Student: The target is region 4 of sigma-70 from Ruminococcus: MDTGIPDTSRSASCDDKIISALINEFLDTLTQNKCDMFVKRYWYGESIEQIAKEMGFTNSKVKTTLHRTREGLRKFLEKKGVSP

The starting antibody Fv, numbered sequentially along each chain, is: VH: QVQLQQSGDDLVKPGASVKLSCKASGYDFADDFMDWIKQRPGQGLEWIGRIEPDTGNTYYNEIFKGKATLTVDISSSTAYIQLSSLSSEDSAVYFCARSEDGEPGFPYWGQGTSVTVSS VL: DIQMTQSPASLSASVGETVTITCRTSGDISYFLAWYQQKQGKSPQLLVYNADDLADGVPSRFSGSGSVTQYTLKISSLQPEDFGNYYCQHSRSRLVTFGGGTKVEIK

Here is the predicted structure of the unmutated complex.
Amino acid sequence: MDTGIPDTSRSASCDDKIISALINEFLDTLTQNKCDMFVKRYWYGESIEQIAKEMGFTNSKVKTTLHRTREGLRKFLEKKGVSP
Amino acid sequence: QVQLQQSGDDLVKPGASVKLSCKASGYDFADDFMDWIKQRPGQGLEWIGRIEPDTGNTYYNEIFKGKATLTVDISSSTAYIQLSSLSSEDSAVYFCARSEDGEPGFPYWGQGTSVTVSS
Amino acid sequence: DIQMTQSPASLSASVGETVTITCRTSGDISYFLAWYQQKQGKSPQLLVYNADDLADGVPSRFSGSGSVTQYTLKISSLQPEDFGNYYCQHSRSRLVTFGGGTKVEIK
Repeated sequence: MDTGIPDTSRSASCDDKIISALINEFLDTLTQNKCDMFVKRYWYGESIEQIAKEMGFTNSKVKTTLHRTREGLRKFLEKKGVSP
Repeated sequence: QVQLQQSGDDLVKPGASVKLSCKASGYDFADDFMDWIKQRPGQGLEWIGRIEPDTGNTYYNEIFKGKATLTVDISSSTAYIQLSSLSSEDSAVYFCARSEDGEPGFPYWGQGTSVTVSS
Repeated sequence: DIQMTQSPASLSASVGETVTITCRTSGDISYFLAWYQQKQGKSPQLLVYNADDLADGVPSRFSGSGSVTQYTLKISSLQPEDFGNYYCQHSRSRLVTFGGGTKVEIK
């Protein structure tokens, strides 16, 4: 199930399309709430406070969840040879 | 400390249904998937399905659709699997298992519940 | 969807030997692979996650490796407590698949 990146990504290089596909692979491992939270933050640009209000979580829960999700993504991308 | 405590073993008749439980403690039950795995005597591990506790969303191995139904009770931090139309093929140990956020694999497993289907 | 073939189905080895177990997949699984040990009558125990990350408390003689469609669990200097069954496991699109298992017997 493709749960992540909005379809409007365009003018991207081949490397950018590969990175977007990798991020979607990673997002497909998450529960729906964690995936939605990540997409709201990094694609729709919502603040921590806005996400927490919209989804019914505390600010602290959102921050912690996003931090853990970013670390998981970083580890995954490193294994795929994307990060230094 | 994370613990998954499963219900006691069951002896059931063919054609009946059984509902097994897995009570979680030591973490926020709503945070992660709860998975169920079947193992027949002398056989390998077979994934049945998983549930997201806070949304109720379920994902099933196709061969268990119609056989298994996964549910949760958030207030008691308990996951359930109901197995219907039991036959000898359903005699097995059933495990619950939990992943951790962002990591594939199951570091936490229940002790298993043995279901025996006999006439 | 993703088919997993684990080999060998069984092996016999002496204490001190190094053994390897392989899991092959029908498509690229992007390091979303785990390895488990299961002793008879017990629940499986996680050994390796993310293909090559050792789980907490697991002895360093266990290691995972691989990429794309082929992944390997290596047990260096096999100990008596290492015999039992081993399984690989993959997840994709929130679905999970286990390999068929490898029985490791001590000679």

Tutor: Every structure and effect we discuss comes from a computer prediction of the interface, not from measurement.

Student: What does light Arg94Lys, in CDR-L3, do?

Tutor: Predicted binding stays about the same. The arginine lies against target Asp28 and hydrogen-bonds to the backbone of both that residue and target Leu30. Lysine loses the Leu30 bond but makes a salt bridge with Asp28, which may be an even trade. The starting Fv remains the working design.

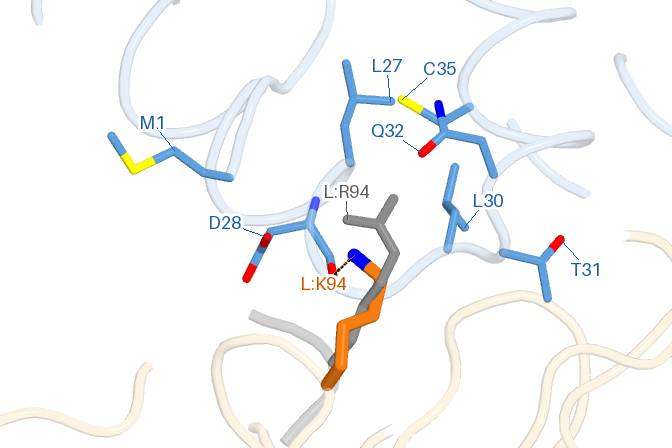
Light Arg94Lys near target Asp28 and Leu30, with the old side chain gray, the new one orange and target residues blue. In every panel, a dashed line is a polar contact in that particular model; some don't hold up in repeat predictions, and the text doesn't count them.

Student: And its neighbor, light Ser93Gly?

Tutor: This candidate is predicted to bind more tightly and becomes the working design. Serine only grazes target Met1 and Asp28, and glycine only grazes target Asp28 and Thr29. Elsewhere, heavy Glu52 gains a hydrogen bond to the backbone of target Asn33. Glycine allows backbone angles that other residues resist, so it may help the loop settle.

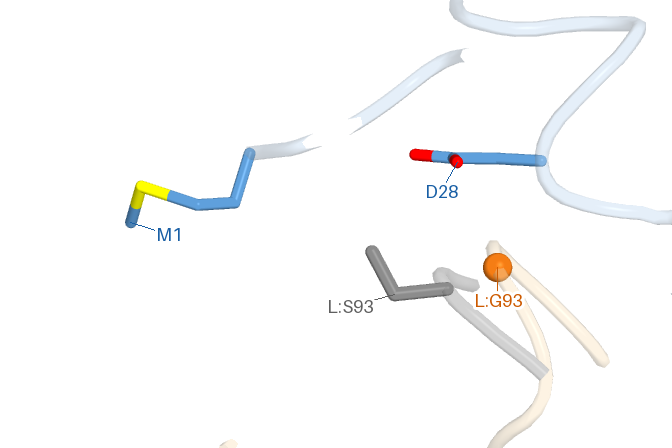
Light Ser93Gly beside target Met1 and Asp28.

Student: What about heavy Gly102Arg + light Tyr31Phe?

Tutor: The prediction hardly moves, so neither is kept. In CDR-H3, the glycine skims target Phe26, Thr29 and Leu30. Arginine rests against target Arg68 but brings its positive charge near target Lys75, so contact and repulsion may cancel. In CDR-L1, phenylalanine loses the tyrosine's hydrogen bond to the backbone of target Lys79, while still lying against Lys79 and Lys80.

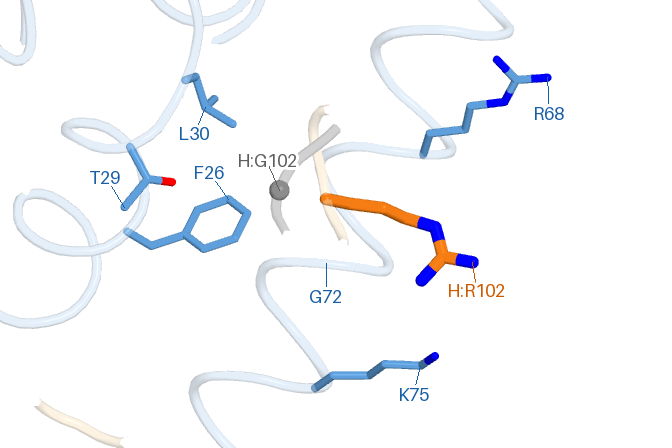
Heavy Gly102Arg among target Phe26, Thr29, Leu30, Arg68 and Lys75.

Student: How does heavy Glu52Asp + heavy Thr55Asn + light Arg94Lys fare?

Tutor: It is predicted to improve binding, and all three mutations enter the working design. In CDR-H2, the shorter Asp52 keeps the contact with target Thr31 and the hydrogen bond to the backbone of target Gln32, but drops the bond to target Asn33. Heavy position 55 just brushes the target with either residue. Light Lys94 holds target Asp28 by a salt bridge and a backbone hydrogen bond, giving up target Leu30. That mutation was neutral earlier, which hints at the heavy pair, but none is isolated here.

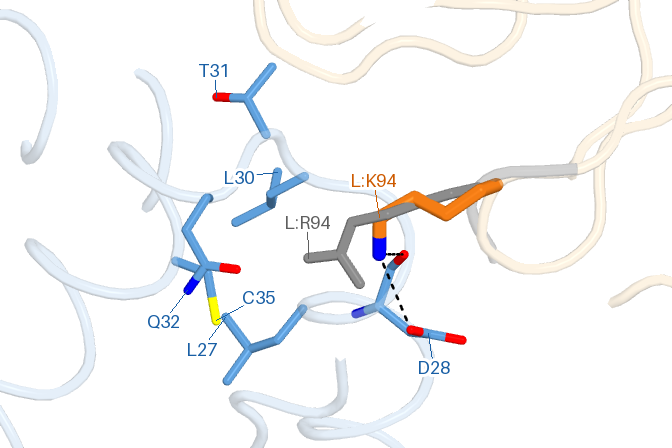
Light Arg94Lys beside target Asp28, Leu30 and Thr31.

Student: What happens with heavy Asp52Thr?

Tutor: The candidate is predicted to bind much more weakly, so aspartate stays. Threonine makes no lasting contact, losing target Thr31 and the bond to the backbone of target Gln32. Small gains elsewhere do not compensate. Glutamate and aspartate both make that bond, so the site probably wants a carboxylate to accept it, and the short, branched threonine may not reach.

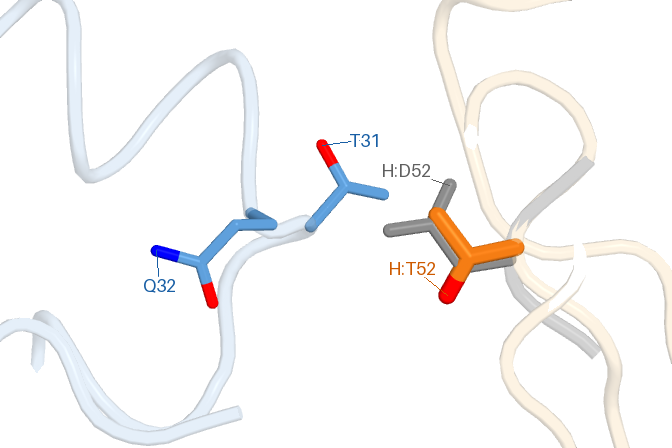
Heavy Asp52Thr next to target Thr31 and Gln32.

Student: And the reversion light Gly93Ser?

Tutor: It is predicted to impair binding, and glycine is retained. Serine gains a hydrogen bond to target Asp28, but heavy Asp101 loses its salt bridge and close contact with target Arg68. Both comparisons favor glycine, so I infer that the fit of the loop matters more than one local bond.

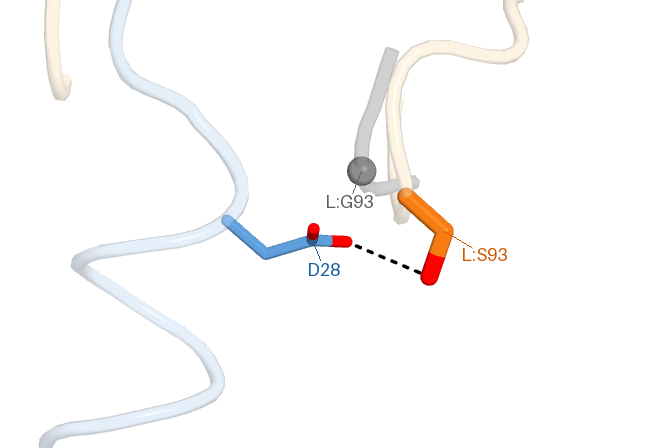
Light Gly93Ser beside target Asp28.

Student: What comes of heavy Asp28Thr + light Ser30Gly + light Gly93Pro?

Tutor: Predicted binding is far weaker, and the candidate is dropped. The model cannot place it reliably, so I can only describe the old contacts. Heavy Asp28 forms a salt bridge with target Lys61, while light Ser30 hydrogen-bonds to target Glu25 and Lys80 and touches target Phe76. The mutations remove those side chains and put a rigid proline in CDR-L3. Any of them could contribute.

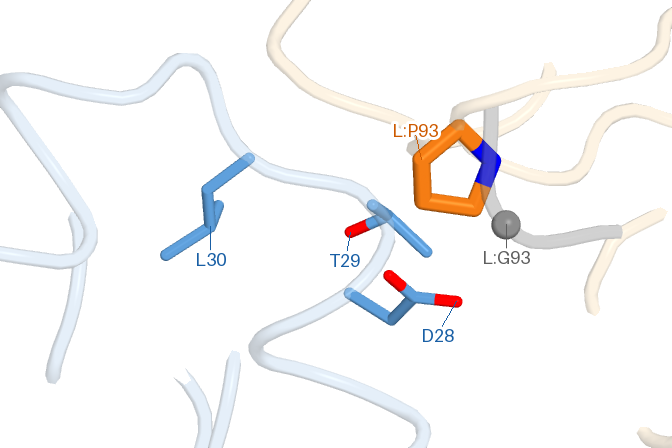
Light Gly93Pro laid onto the earlier design's pose, near target Asp28, Thr29 and Leu30.

Student: What does light Tyr31Phe do alone?

Tutor: There is no appreciable predicted change, and tyrosine stays. The bond to the backbone of target Lys79 disappears with the hydroxyl, but the ring still rests on target Lys79 and Lys80. Lysine's long hydrocarbon stem suits an aromatic partner, so the ring probably supplies what matters.

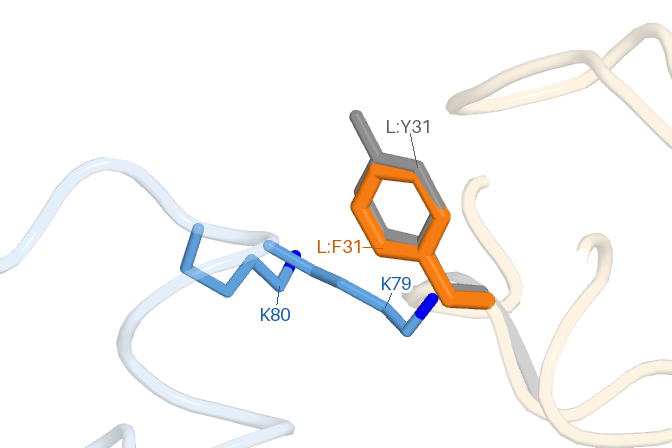
Light Tyr31Phe against target Lys79 and Lys80.

Student: How about heavy Asp54Asn, in CDR-H2?

Tutor: It is predicted to bind about as tightly and is not adopted. Both residues touch target Asn33 and hydrogen-bond to it. That partner is neutral, so the negative charge seems dispensable.

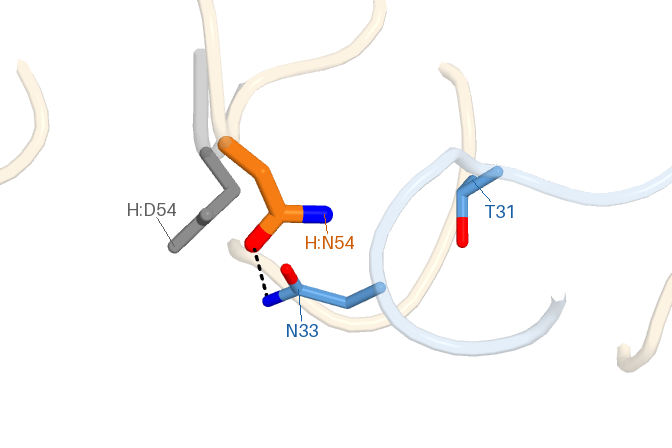
Heavy Asp54Asn near target Thr31 and Asn33.

Student: And heavy Asp54Gln?

Tutor: Predicted binding is essentially level, so aspartate remains. The longer glutamine touches target Asn33 without the hydrogen bond, which suggests that this bond adds little.

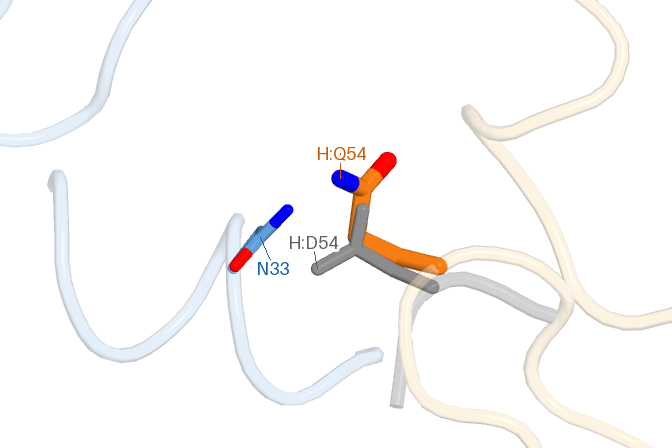
Heavy Asp54Gln beside target Asn33.

Student: What is the effect of heavy Asp101Leu + light Arg92Tyr?

Tutor: The pair is predicted to bind more weakly and is set aside. In CDR-H3, Asp101 makes salt bridges with target Lys34 and Arg68. Leucine lies against both, and against target Thr69, but cannot balance their charge. In CDR-L3, arginine and tyrosine alike hardly reach target Glu25. The lost salt bridges are the likelier cause, though the mutations are not separated.

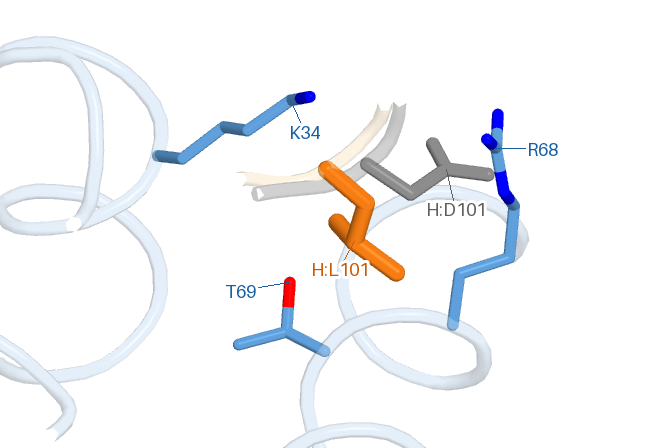
Heavy Asp101Leu among target Lys34, Arg68 and Thr69.

Student: What about heavy Asp31Gln + heavy Phe33Met, in CDR-H1?

Tutor: They are predicted to impair binding severely, so neither is kept. Asp31 has a salt bridge with target Lys61 and a backbone hydrogen bond to target Lys34, whereas glutamine just leans on target Thr64. Phe33 covers target Leu30 and Thr31, whereas methionine finds no stable contact. The Fv also shifts: heavy Asp28 loses target Lys61, and heavy Asp32 trades target Lys34 for Arg68. The original pair may together hold the loop in register.

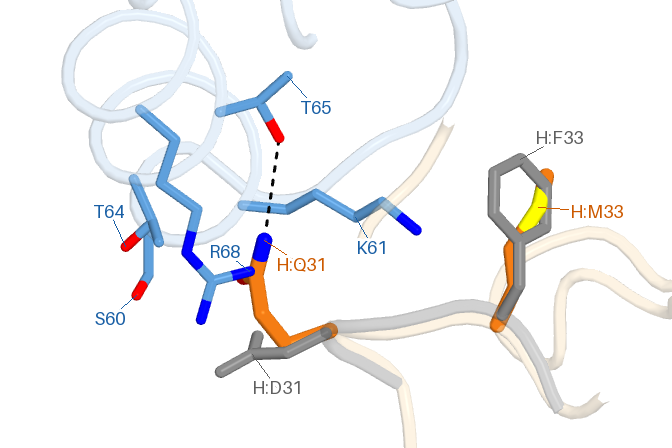
Heavy Asp31Gln + heavy Phe33Met near target Lys61, Thr64 and Arg68, with the old binder laid onto the new pose.

Student: And heavy Phe33Glu + light Gly93Asn?

Tutor: This candidate is predicted to bind far more weakly and is not carried forward. Glutamate only skims target Thr29 and Thr31, and a charge is a poor substitute for a ring against target Leu30. Asparagine, like glycine, only grazes target Asp28. Heavy Asp54 gains hydrogen bonds, but heavy Asp101 loses target Arg68 and light Ser30 loses its bond to target Glu25. Either mutation could be responsible.

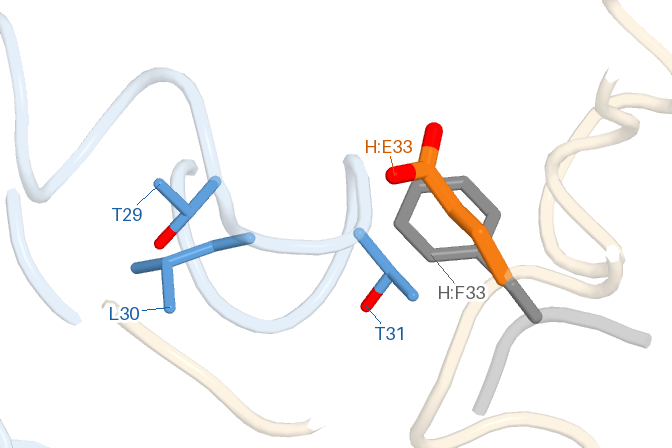
Heavy Phe33Glu by target Thr29, Leu30 and Thr31.

Student: How does heavy Gly102Arg + light Arg92Lys turn out?

Tutor: Tighter binding is predicted, and both join the working design. Where light Arg92 hardly reached target Glu25, lysine lies against it and forms a salt bridge. The contacts show no benefit from heavy Arg102: it replaces glycine's faint contacts with a like charge near target Arg68. Heavy Asp101 also loses its bridge to Arg68 while settling against target Lys34. Lys92 is the more plausible source of the gain, but it is never tried alone.

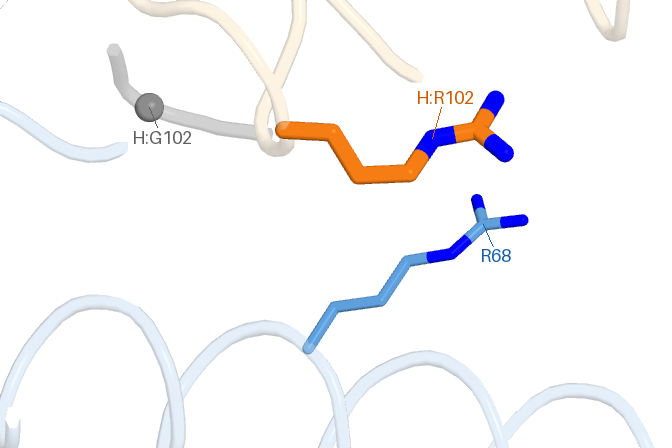
Heavy Gly102Arg near target Arg68, with the old binder laid onto the new pose.

Student: What does light Tyr31Phe do in this background?

Tutor: It leaves predicted binding about where it is, and tyrosine stays. Again the bond to the backbone of target Lys79 goes, while the ring keeps its place on target Lys79 and Lys80.

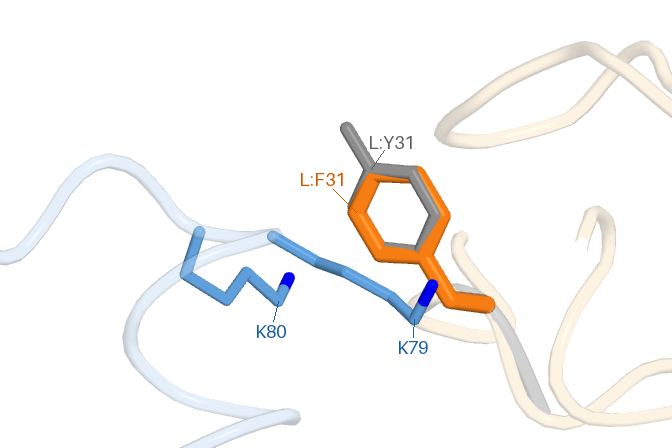
Light Tyr31Phe beside target Lys79 and Lys80.

Student: And heavy Asn57Lys + light Tyr31Phe?

Tutor: No real difference is predicted, so the working design stands. Heavy position 57, in CDR-H2, has no persistent target contact with either residue, which probably leaves the new charge with little to do. Light Phe31 again keeps the ring contacts without the hydrogen bond.

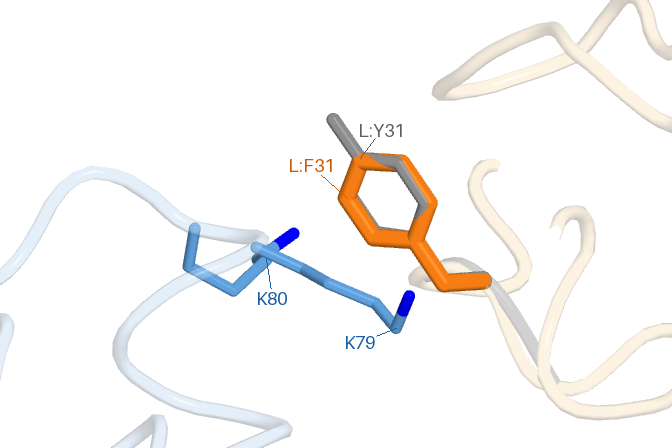
Light Tyr31Phe alongside target Lys79 and Lys80.

Student: What happens with light Phe32His + light Gly93Lys?

Tutor: Binding is predicted to weaken sharply, and both are discarded. In CDR-L1, Phe32 spans target Glu25, Thr29 and Phe76, but the smaller, more polar histidine keeps only Phe76. Lys93 makes no lasting contact, and light Ser30 loses target Phe76, despite new contacts elsewhere. A less well covered patch and a less flexible CDR-L3 could each play a part.

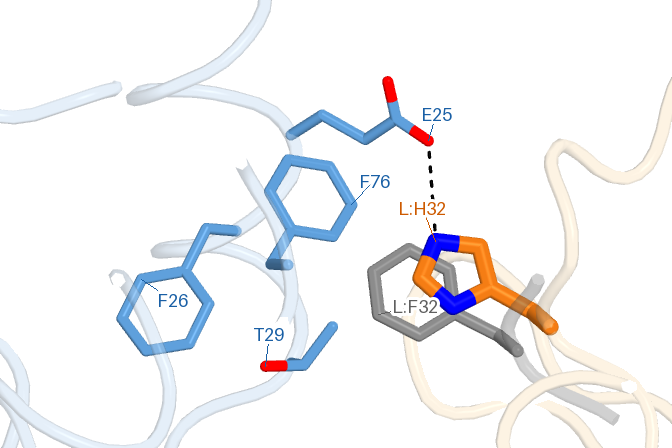
Light Phe32His among target Glu25, Phe26, Thr29 and Phe76.

Student: How about heavy Ala30Thr, in CDR-H1?

Tutor: Predicted binding is practically unchanged, and alanine stays. Neither residue has a lasting contact with the target, so the extra bulk and hydroxyl probably find no partner.

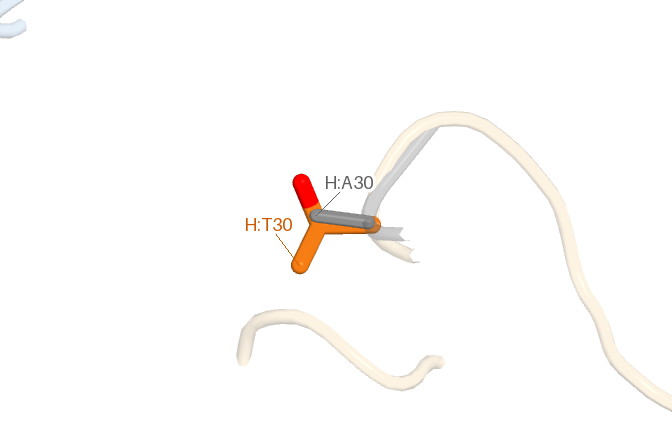
Heavy Ala30Thr, with no target residue close enough to be drawn.

Student: Which design is best overall?

Tutor: The one with heavy Glu52Asp + heavy Thr55Asn + heavy Gly102Arg + light Arg92Lys + light Ser93Gly + light Arg94Lys. It is predicted to bind much more tightly than the start, with a confidently modelled interface. Its sequence is: VH: QVQLQQSGDDLVKPGASVKLSCKASGYDFADDFMDWIKQRPGQGLEWIGRIDPDNGNTYYNEIFKGKATLTVDISSSTAYIQLSSLSSEDSAVYFCARSEDREPGFPYWGQGTSVTVSS VL: DIQMTQSPASLSASVGETVTITCRTSGDISYFLAWYQQKQGKSPQLLVYNADDLADGVPSRFSGSGSVTQYTLKISSLQPEDFGNYYCQHSKGKLVTFGGGTKVEIK

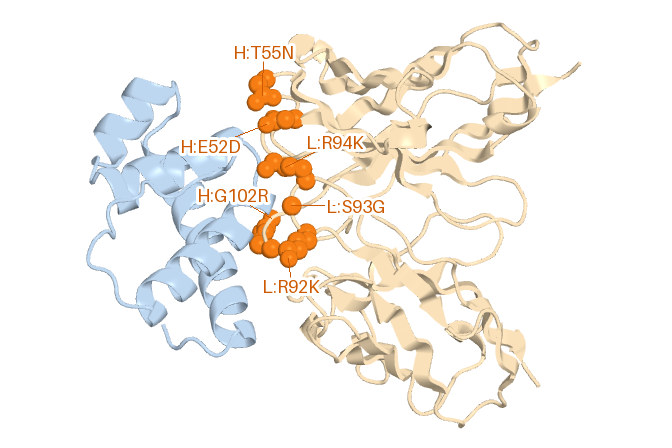
The whole final complex, with the target pale blue, the binder pale orange and side chains that differ from the start as orange spheres.

Student: So what does this target want from a binder?

Tutor: The predictions favor charges matched patch by patch. Acids face the target's lysines: heavy Asp28 and Asp31 at Lys61, heavy Asp32 and Asp101 at Lys34, and light Asp52 and Asp53 at Lys79. Light Lys92 and Lys94 face target Glu25 and Asp28.

They also favor rings, with heavy Phe33 on target Leu30 and Thr31, light Phe32 on target Glu25, Thr29 and Phe76, and tyrosine or phenylalanine at light 31 on target Lys79 and Lys80. Light Ser30 adds hydrogen bonds to target Glu25 and Lys80. Heavy 30, 54 and 57 tolerate the changes tried.

The clearest preferences, resting on single mutations, are aspartate over threonine at heavy 52, against the backbone of target Gln32, and glycine over serine at light 93. From combined mutations, and so less certainly, the predictions argue against neutralizing heavy Asp28, Asp31 or Asp101, replacing heavy Phe33 or light Phe32, and putting larger side chains at light 93.